# Reading a nanobody interface, edit by edit

The surface this nanobody covers is mostly helical, with hydrophobic patches bordered by charged and polar side chains. It belongs to a carrier domain-containing protein from Streptomyces. All structures and outcomes here come from computation, not experiment.

Target: MTPPQSLDDDAGDIMATQLAQAWHMTFGTPPDESSNFYEAGGQSIDAARMASAAAQSLPQVEDLDAHLMTSLLNEERWADVVRSGREFIAQSPRDPDLGTAG

Starting nanobody: QVQLQESGGGLVQAGGSLRLSCAGSGRTSSIAFMAWFRQAPGKEREFVSSISSRTGSTVYRDSVKGRFTIARDNAANAVYLQMNSLKPEDTAVYYCAAWDRAILSFYWGQGTQVTVSS

Predicted starting complex, target first:
Amino acid sequence: MTPPQSLDDDAGDIMATQLAQAWHMTFGTPPDESSNFYEAGGQSIDAARMASAAAQSLPQVEDLDAHLMTSLLNEERWADVVRSGREFIAQSPRDPDLGTAG
Amino acid sequence: QVQLQESGGGLVQAGGSLRLSCAGSGRTSSIAFMAWFRQAPGKEREFVSSISSRTGSTVYRDSVKGRFTIARDNAANAVYLQMNSLKPEDTAVYYCAAWDRAILSFYWGQGTQVTVSS
């Protein structure tokens, strides 16, 4: 199987889905494009737990939990958190024997 | 258990520089990242910067990007925040933090006061 560019898109979709589920579990409502973590009542520990939960589905992406945690705390809008996460995944090093050959 | 102690705070004039240090003690391989937060009077504690424990990748709050630099010295078990071009709005208590993914909790330092006067 050839690893096309869509594998990065699939990882980004998994990240976004898992992070949205963690958001929903944490705050009781799904995020929308303009949702802000602090306005939803988020605290630093919530961000780290949500990020860790989402990153568990993508163990091949190094430091994803740290990236998502700081994005939740730093970005103003959910859309920006998601975009930043997708960019991080796309820029992450890929070992052909691990991430694409698998 | 991780214990964190900050140092390097003080009074500085606008445009000046300070370097904060965070010395860590205790041992755990489960620390995902180290971070600096700050809290101004009457405001919530806010993220400033982070550095990955594994890769050294860094993230900055937009308002400090280009002025602050987070760095790690693994040999000293320390994290630093170099703060340049300081502004009065940077006045806050600065906290070092370590995220432990195994227990899903932060370790916090006691904080160090940074005061920027005009």

Numbering runs sequentially along each chain, not by an antibody scheme. Edits are always in the nanobody, and target residues are marked as such. Each variant is built from and compared with the incumbent, the best design so far.

## 1. F33N and T55N

F33 in CDR1 packs against target A66 and M69, and T55 in CDR2 hydrogen-bonds to target D63. Would two asparagines hold the target more firmly?

Result: No, less firmly, by prediction. No reliable pose emerges. Losing the ring may uncover a hydrophobic patch, but either edit could be responsible.

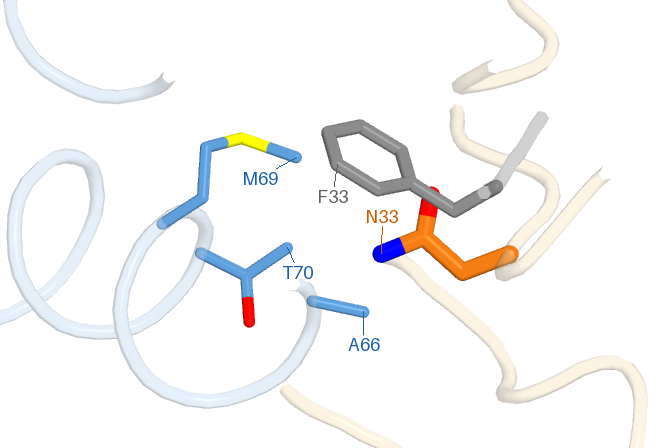
F33N beside target A66, M69 and T70, with the old side chain gray, the new one orange and target residues blue. These views use one predicted model apiece and draw its polar contacts as dashes; a bond that most other predictions lack is treated as absent in the text.

## 2. V59Y and F106L

V59 in CDR2 touches target T70, while F106 in CDR3 rests on target S44 and M69. How do these edits affect binding?

Result: Favourably: predicted binding improves, and this becomes the incumbent. Y59 reaches target H67 as well as T70, and L106 touches target I45. The ring's longer reach may help, though the edits are not separated.

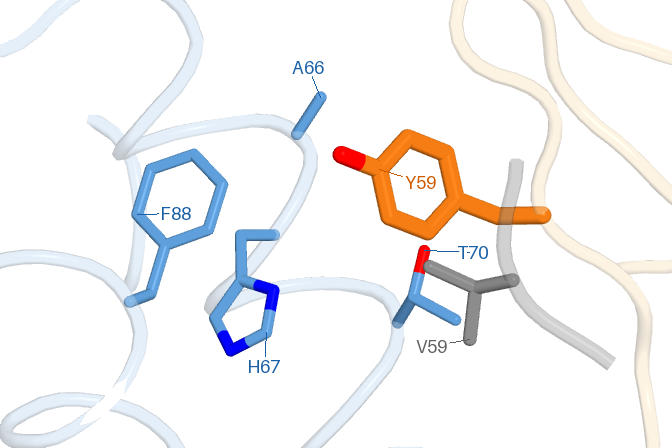
V59Y with target A66, H67, T70 and F88.

## 3. T55D

T55 packs against and hydrogen-bonds to target D63. Could aspartate cost the binder some grip?

Result: Yes, the predicted grip loosens sharply, with no dependable pose. A carboxylate probably repels target D63, and it cannot replace the hydroxyl as a donor.

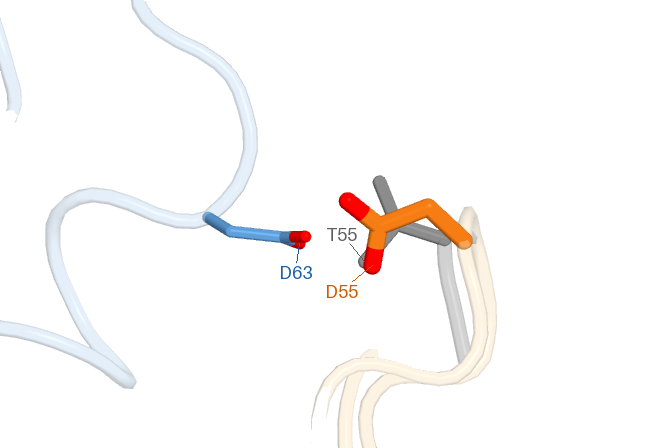
T55D, laid onto the incumbent's pose, beside target D63.

## 4. T55F and R101M

T55 bonds to target D63, and R101 in CDR3 forms a salt bridge with target D65. Would hydrophobic replacements hold more firmly?

Result: No, the predicted hold is far weaker, and the pose is uncertain. Both acids lose a polar partner, a plausible cost.

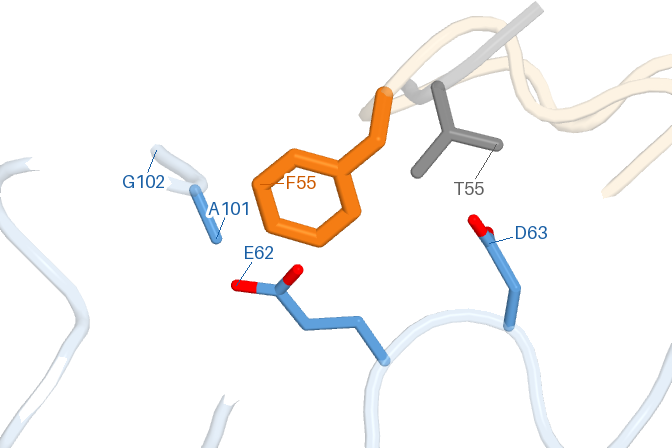
T55F near target E62 and D63.

## 5. W99L and R101H

W99 in CDR3 lies against target A48, R49 and S52, while R101 pairs with target D65. What do these edits do to binding?

Result: Predicted binding suffers greatly, and no pose is trustworthy. Leucine offers less surface and histidine is short and mostly neutral, so either could contribute.

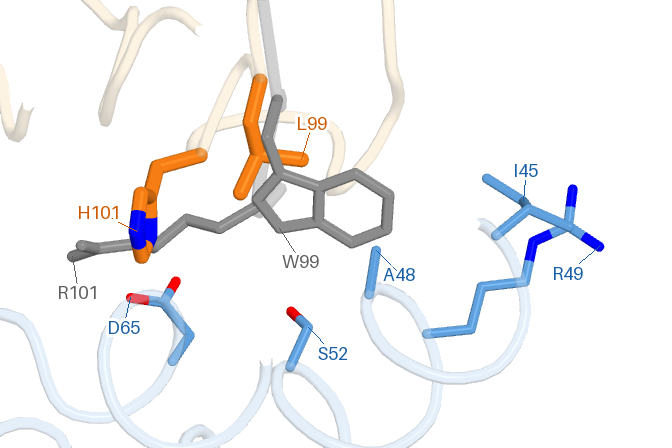
W99L and R101H, laid onto the incumbent's pose, with target A48, R49, S52 and D65.

## 6. R54Y and Y59L

R54 in CDR2 forms a salt bridge with target E62, and Y59 covers target H67 and T70. Could this pair loosen the grip?

Result: Yes, the modelled grip is much looser, without a settled pose. A charge pair and a ring disappear together, leaving the cause unresolved.

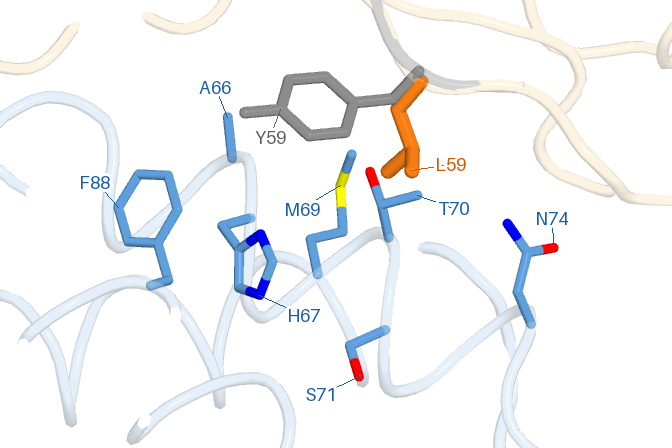
Y59L, laid onto the incumbent's pose, near target A66, H67 and T70.

## 7. S52A and L106F

The nanobody's S52, in CDR2, hydrogen-bonds to target D63, and L106 touches target I45. Would these edits give a firmer hold?

Result: Yes, the predicted hold is firmer, making a new incumbent. A52 only grazes target D63, but F106 spans target S44, I45 and A48. W99 trades target S52 for I45, and framework F47 leaves target M69. Broader packing at 106 may outweigh the lost bond.

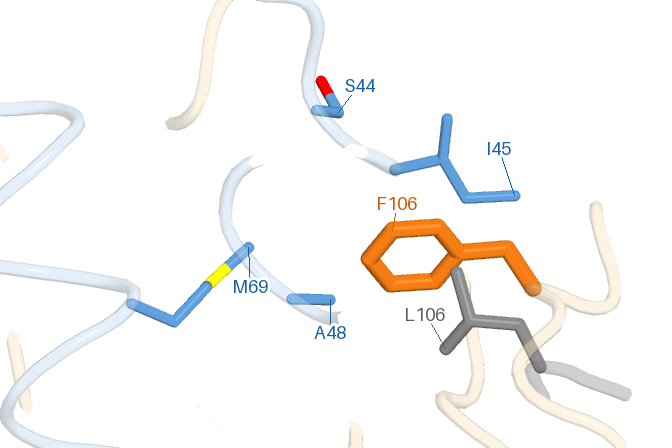
L106F with target S44, I45, A48 and M69.

## 8. F106R

F106 packs against target S44, I45 and A48. How does arginine affect binding?

Result: Very unfavourably, in the prediction, and no credible pose remains. This largely nonpolar patch probably accommodates a charge poorly.

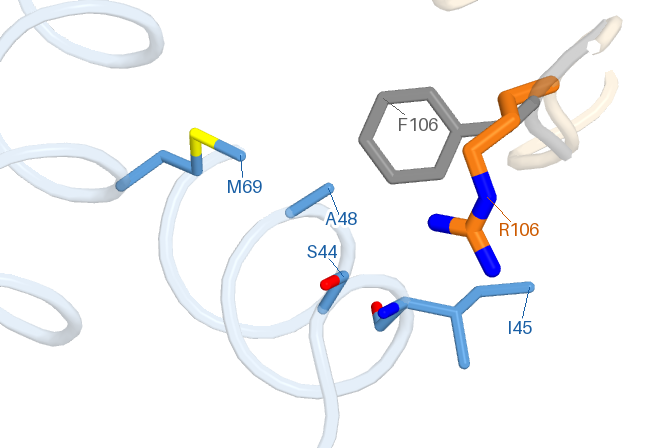
F106R, laid onto the incumbent's pose, near target S44, I45 and A48.

## 9. T55S

T55 now touches target E62 and D63, hydrogen-bonding to the latter. Could serine cost some grip?

Result: No, the predicted grip stays about as before, and the incumbent keeps T55. S55 loses the packing but bonds to target D63, including through backbone. The hydroxyl seems to matter more than the methyl.

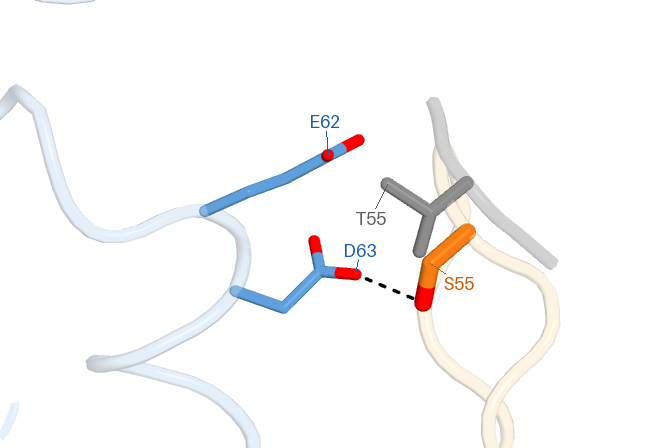
T55S beside target E62 and D63.

## 10. Y59V and A102S

Y59 covers target A66, H67 and T70, whereas A102 in CDR3 has no lasting contact. Would this variant hold more firmly?

Result: No, far less firmly, by prediction, with no reliable pose. The lost ring is the likelier cause, though A102S might disturb its loop.

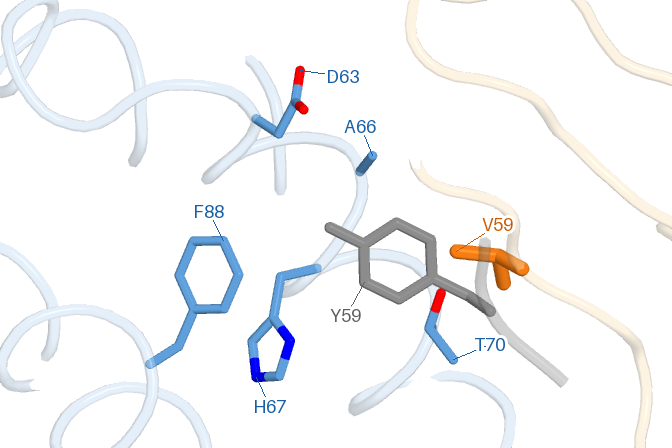
Y59V near target A66, H67 and T70.

## 11. Y59F

Y59 lies across target A66, H67 and T70. What does removing its hydroxyl do to binding?

Result: Predicted binding improves, and this variant takes over as incumbent. F59 keeps all those contacts. Framework F47 regains target M69 and framework D62 packs against target N74, while F106 leaves target S44. The hydroxyl may have been costly to bury.

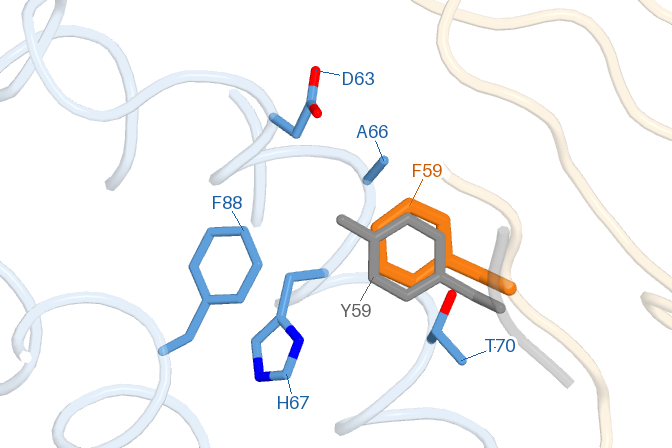
Y59F with target A66, H67 and T70.

## 12. R54G and F106L

R54 pairs with target E62, and F106 rests on target I45 and A48. Could smaller residues cost some grip?

Result: Yes, the predicted grip loosens. The pose shifts: G54 barely reaches target E62 and D63, and L106 touches target S44 and I45. Framework F37 and F47 gain contacts with target L73 and N74 respectively, but nanobody S57 and D62 lose hydrogen bonds. The new contacts apparently fail to cover the losses.

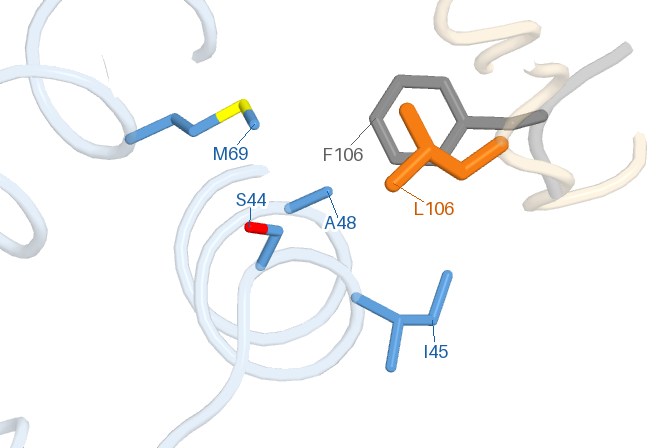
F106L with target S44, I45, A48 and M69.

## 13. F33W and R54G

F33 packs against target A66 and M69, and R54 pairs with target E62. Would these edits give a firmer hold?

Result: No, the predicted hold is much weaker. W33 adds target A48 to its contacts, and G54 makes a backbone hydrogen bond to target D63. The missing salt bridge or crowding by tryptophan could be responsible.

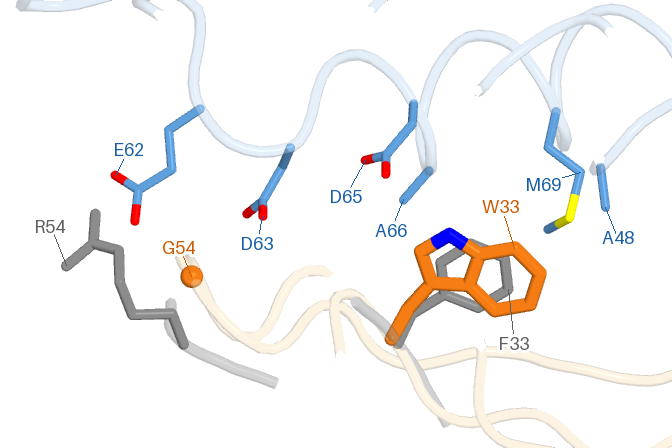
F33W and R54G with target A48, E62, D63, A66 and M69.

## 14. F59T and R101N

F59 covers target A66, H67 and T70, and R101 pairs with target D65. How do two small polar residues affect binding?

Result: Predicted binding suffers badly, and the pose is unresolved. Losing either the ring or the positive charge could explain it.

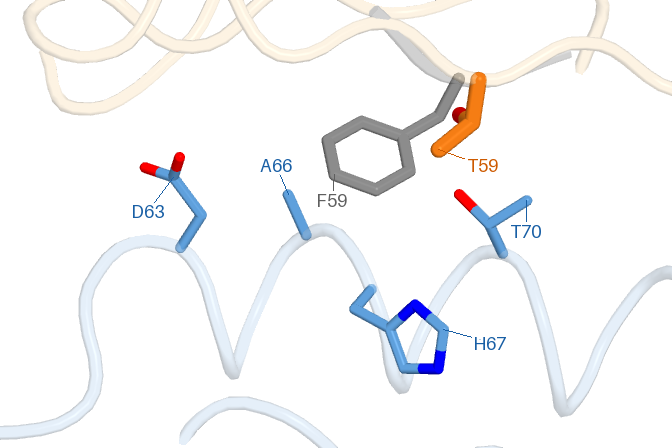
F59T, laid onto the incumbent's pose, near target A66, H67 and T70.

## 15. F106E

F106 sits on target I45 and A48. Could glutamate loosen the grip?

Result: Yes, the computed grip is far looser. E106 forms a salt bridge with target R49, but nanobody L104 loses its backbone bond to that arginine, and nanobody D62 loses contacts with target N74. The charge pair seems a poor trade for hydrophobic packing.

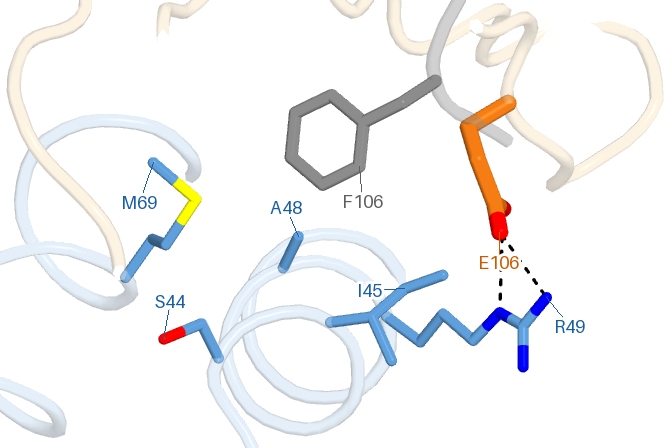
F106E with target I45, A48 and R49.

## 16. F33D and A52K

F33 rests on target A66 and M69, while A52 only grazes target D63. Would charged replacements hold more firmly?

Result: No, far less firmly, by prediction, and no convincing pose appears. Aspartate is ill-suited to a nonpolar patch, and lysine may lack room despite the nearby acid.

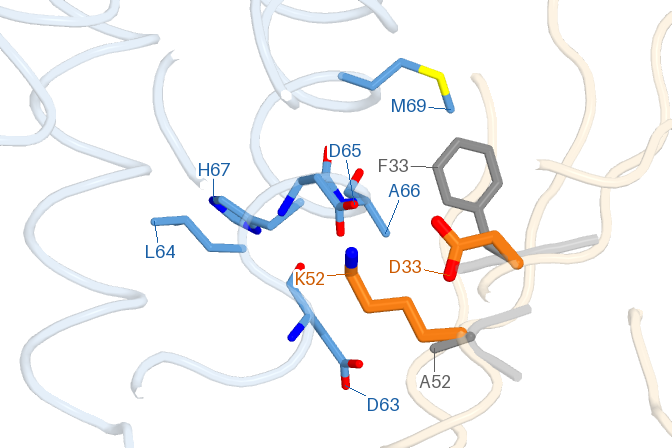
F33D and A52K, laid onto the incumbent's pose, near target D63, A66 and M69.

## 17. F106L

F106 contacts target I45 and A48. What does leucine alone do to binding?

Result: Predicted binding suffers greatly. L106 keeps only target I45, while nanobody S57 and D62 lose hydrogen bonds to target D63 and N74 respectively. The ring probably steadies the wider interface, so variant 2 may have gained despite its leucine. The contacts do not clearly explain why adding R54G in variant 12 softens the loss.

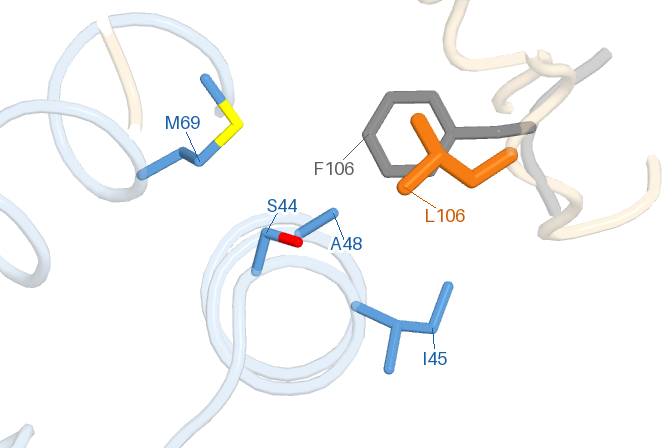
F106L near target S44, I45, A48 and M69.

## The final design

Variant 11 is best overall, carrying S52A and V59F with F106 restored. Its predicted binding is far better than the start's, and confidence in the modelled interface is moderate.

Final nanobody: QVQLQESGGGLVQAGGSLRLSCAGSGRTSSIAFMAWFRQAPGKEREFVSSIASRTGSTFYRDSVKGRFTIARDNAANAVYLQMNSLKPEDTAVYYCAAWDRAILSFYWGQGTQVTVSS

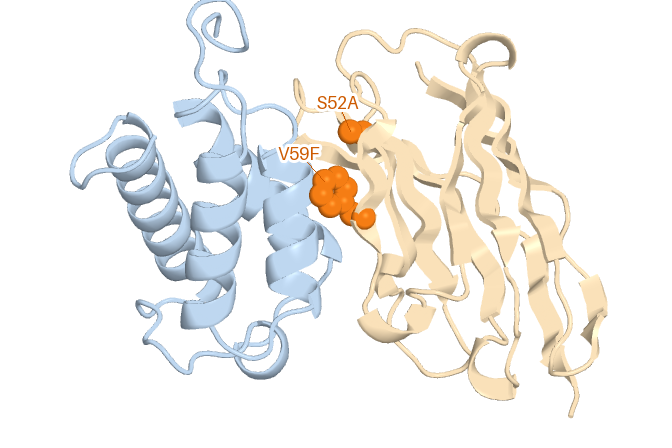
The final complex, with the target pale blue, the nanobody pale orange and side chains that differ from the start as orange spheres.

## What this target wants

The predictions favour aromatic packing on the helices. Single edits support phenylalanine at 106, against target I45 and A48, and phenylalanine over tyrosine at 59, against target A66, H67 and T70. F33 covers target A66 and M69, and W99 covers target A48, R49 and S52, though neither is edited alone.

Along the target's acidic stretch, the predictions favour a small hydroxyl residue at 55 for target D63. R54 and R101, paired with target E62 and D65, also look worth keeping, on evidence from combined edits only. The modelled framework contributes too, with F37 and F47 packing and Y60 and D62 bonding to target N74.

The predictions argue against an acid at 55, either charge or leucine at 106 and, less certainly, giving up the rings at 33, 59 and 99.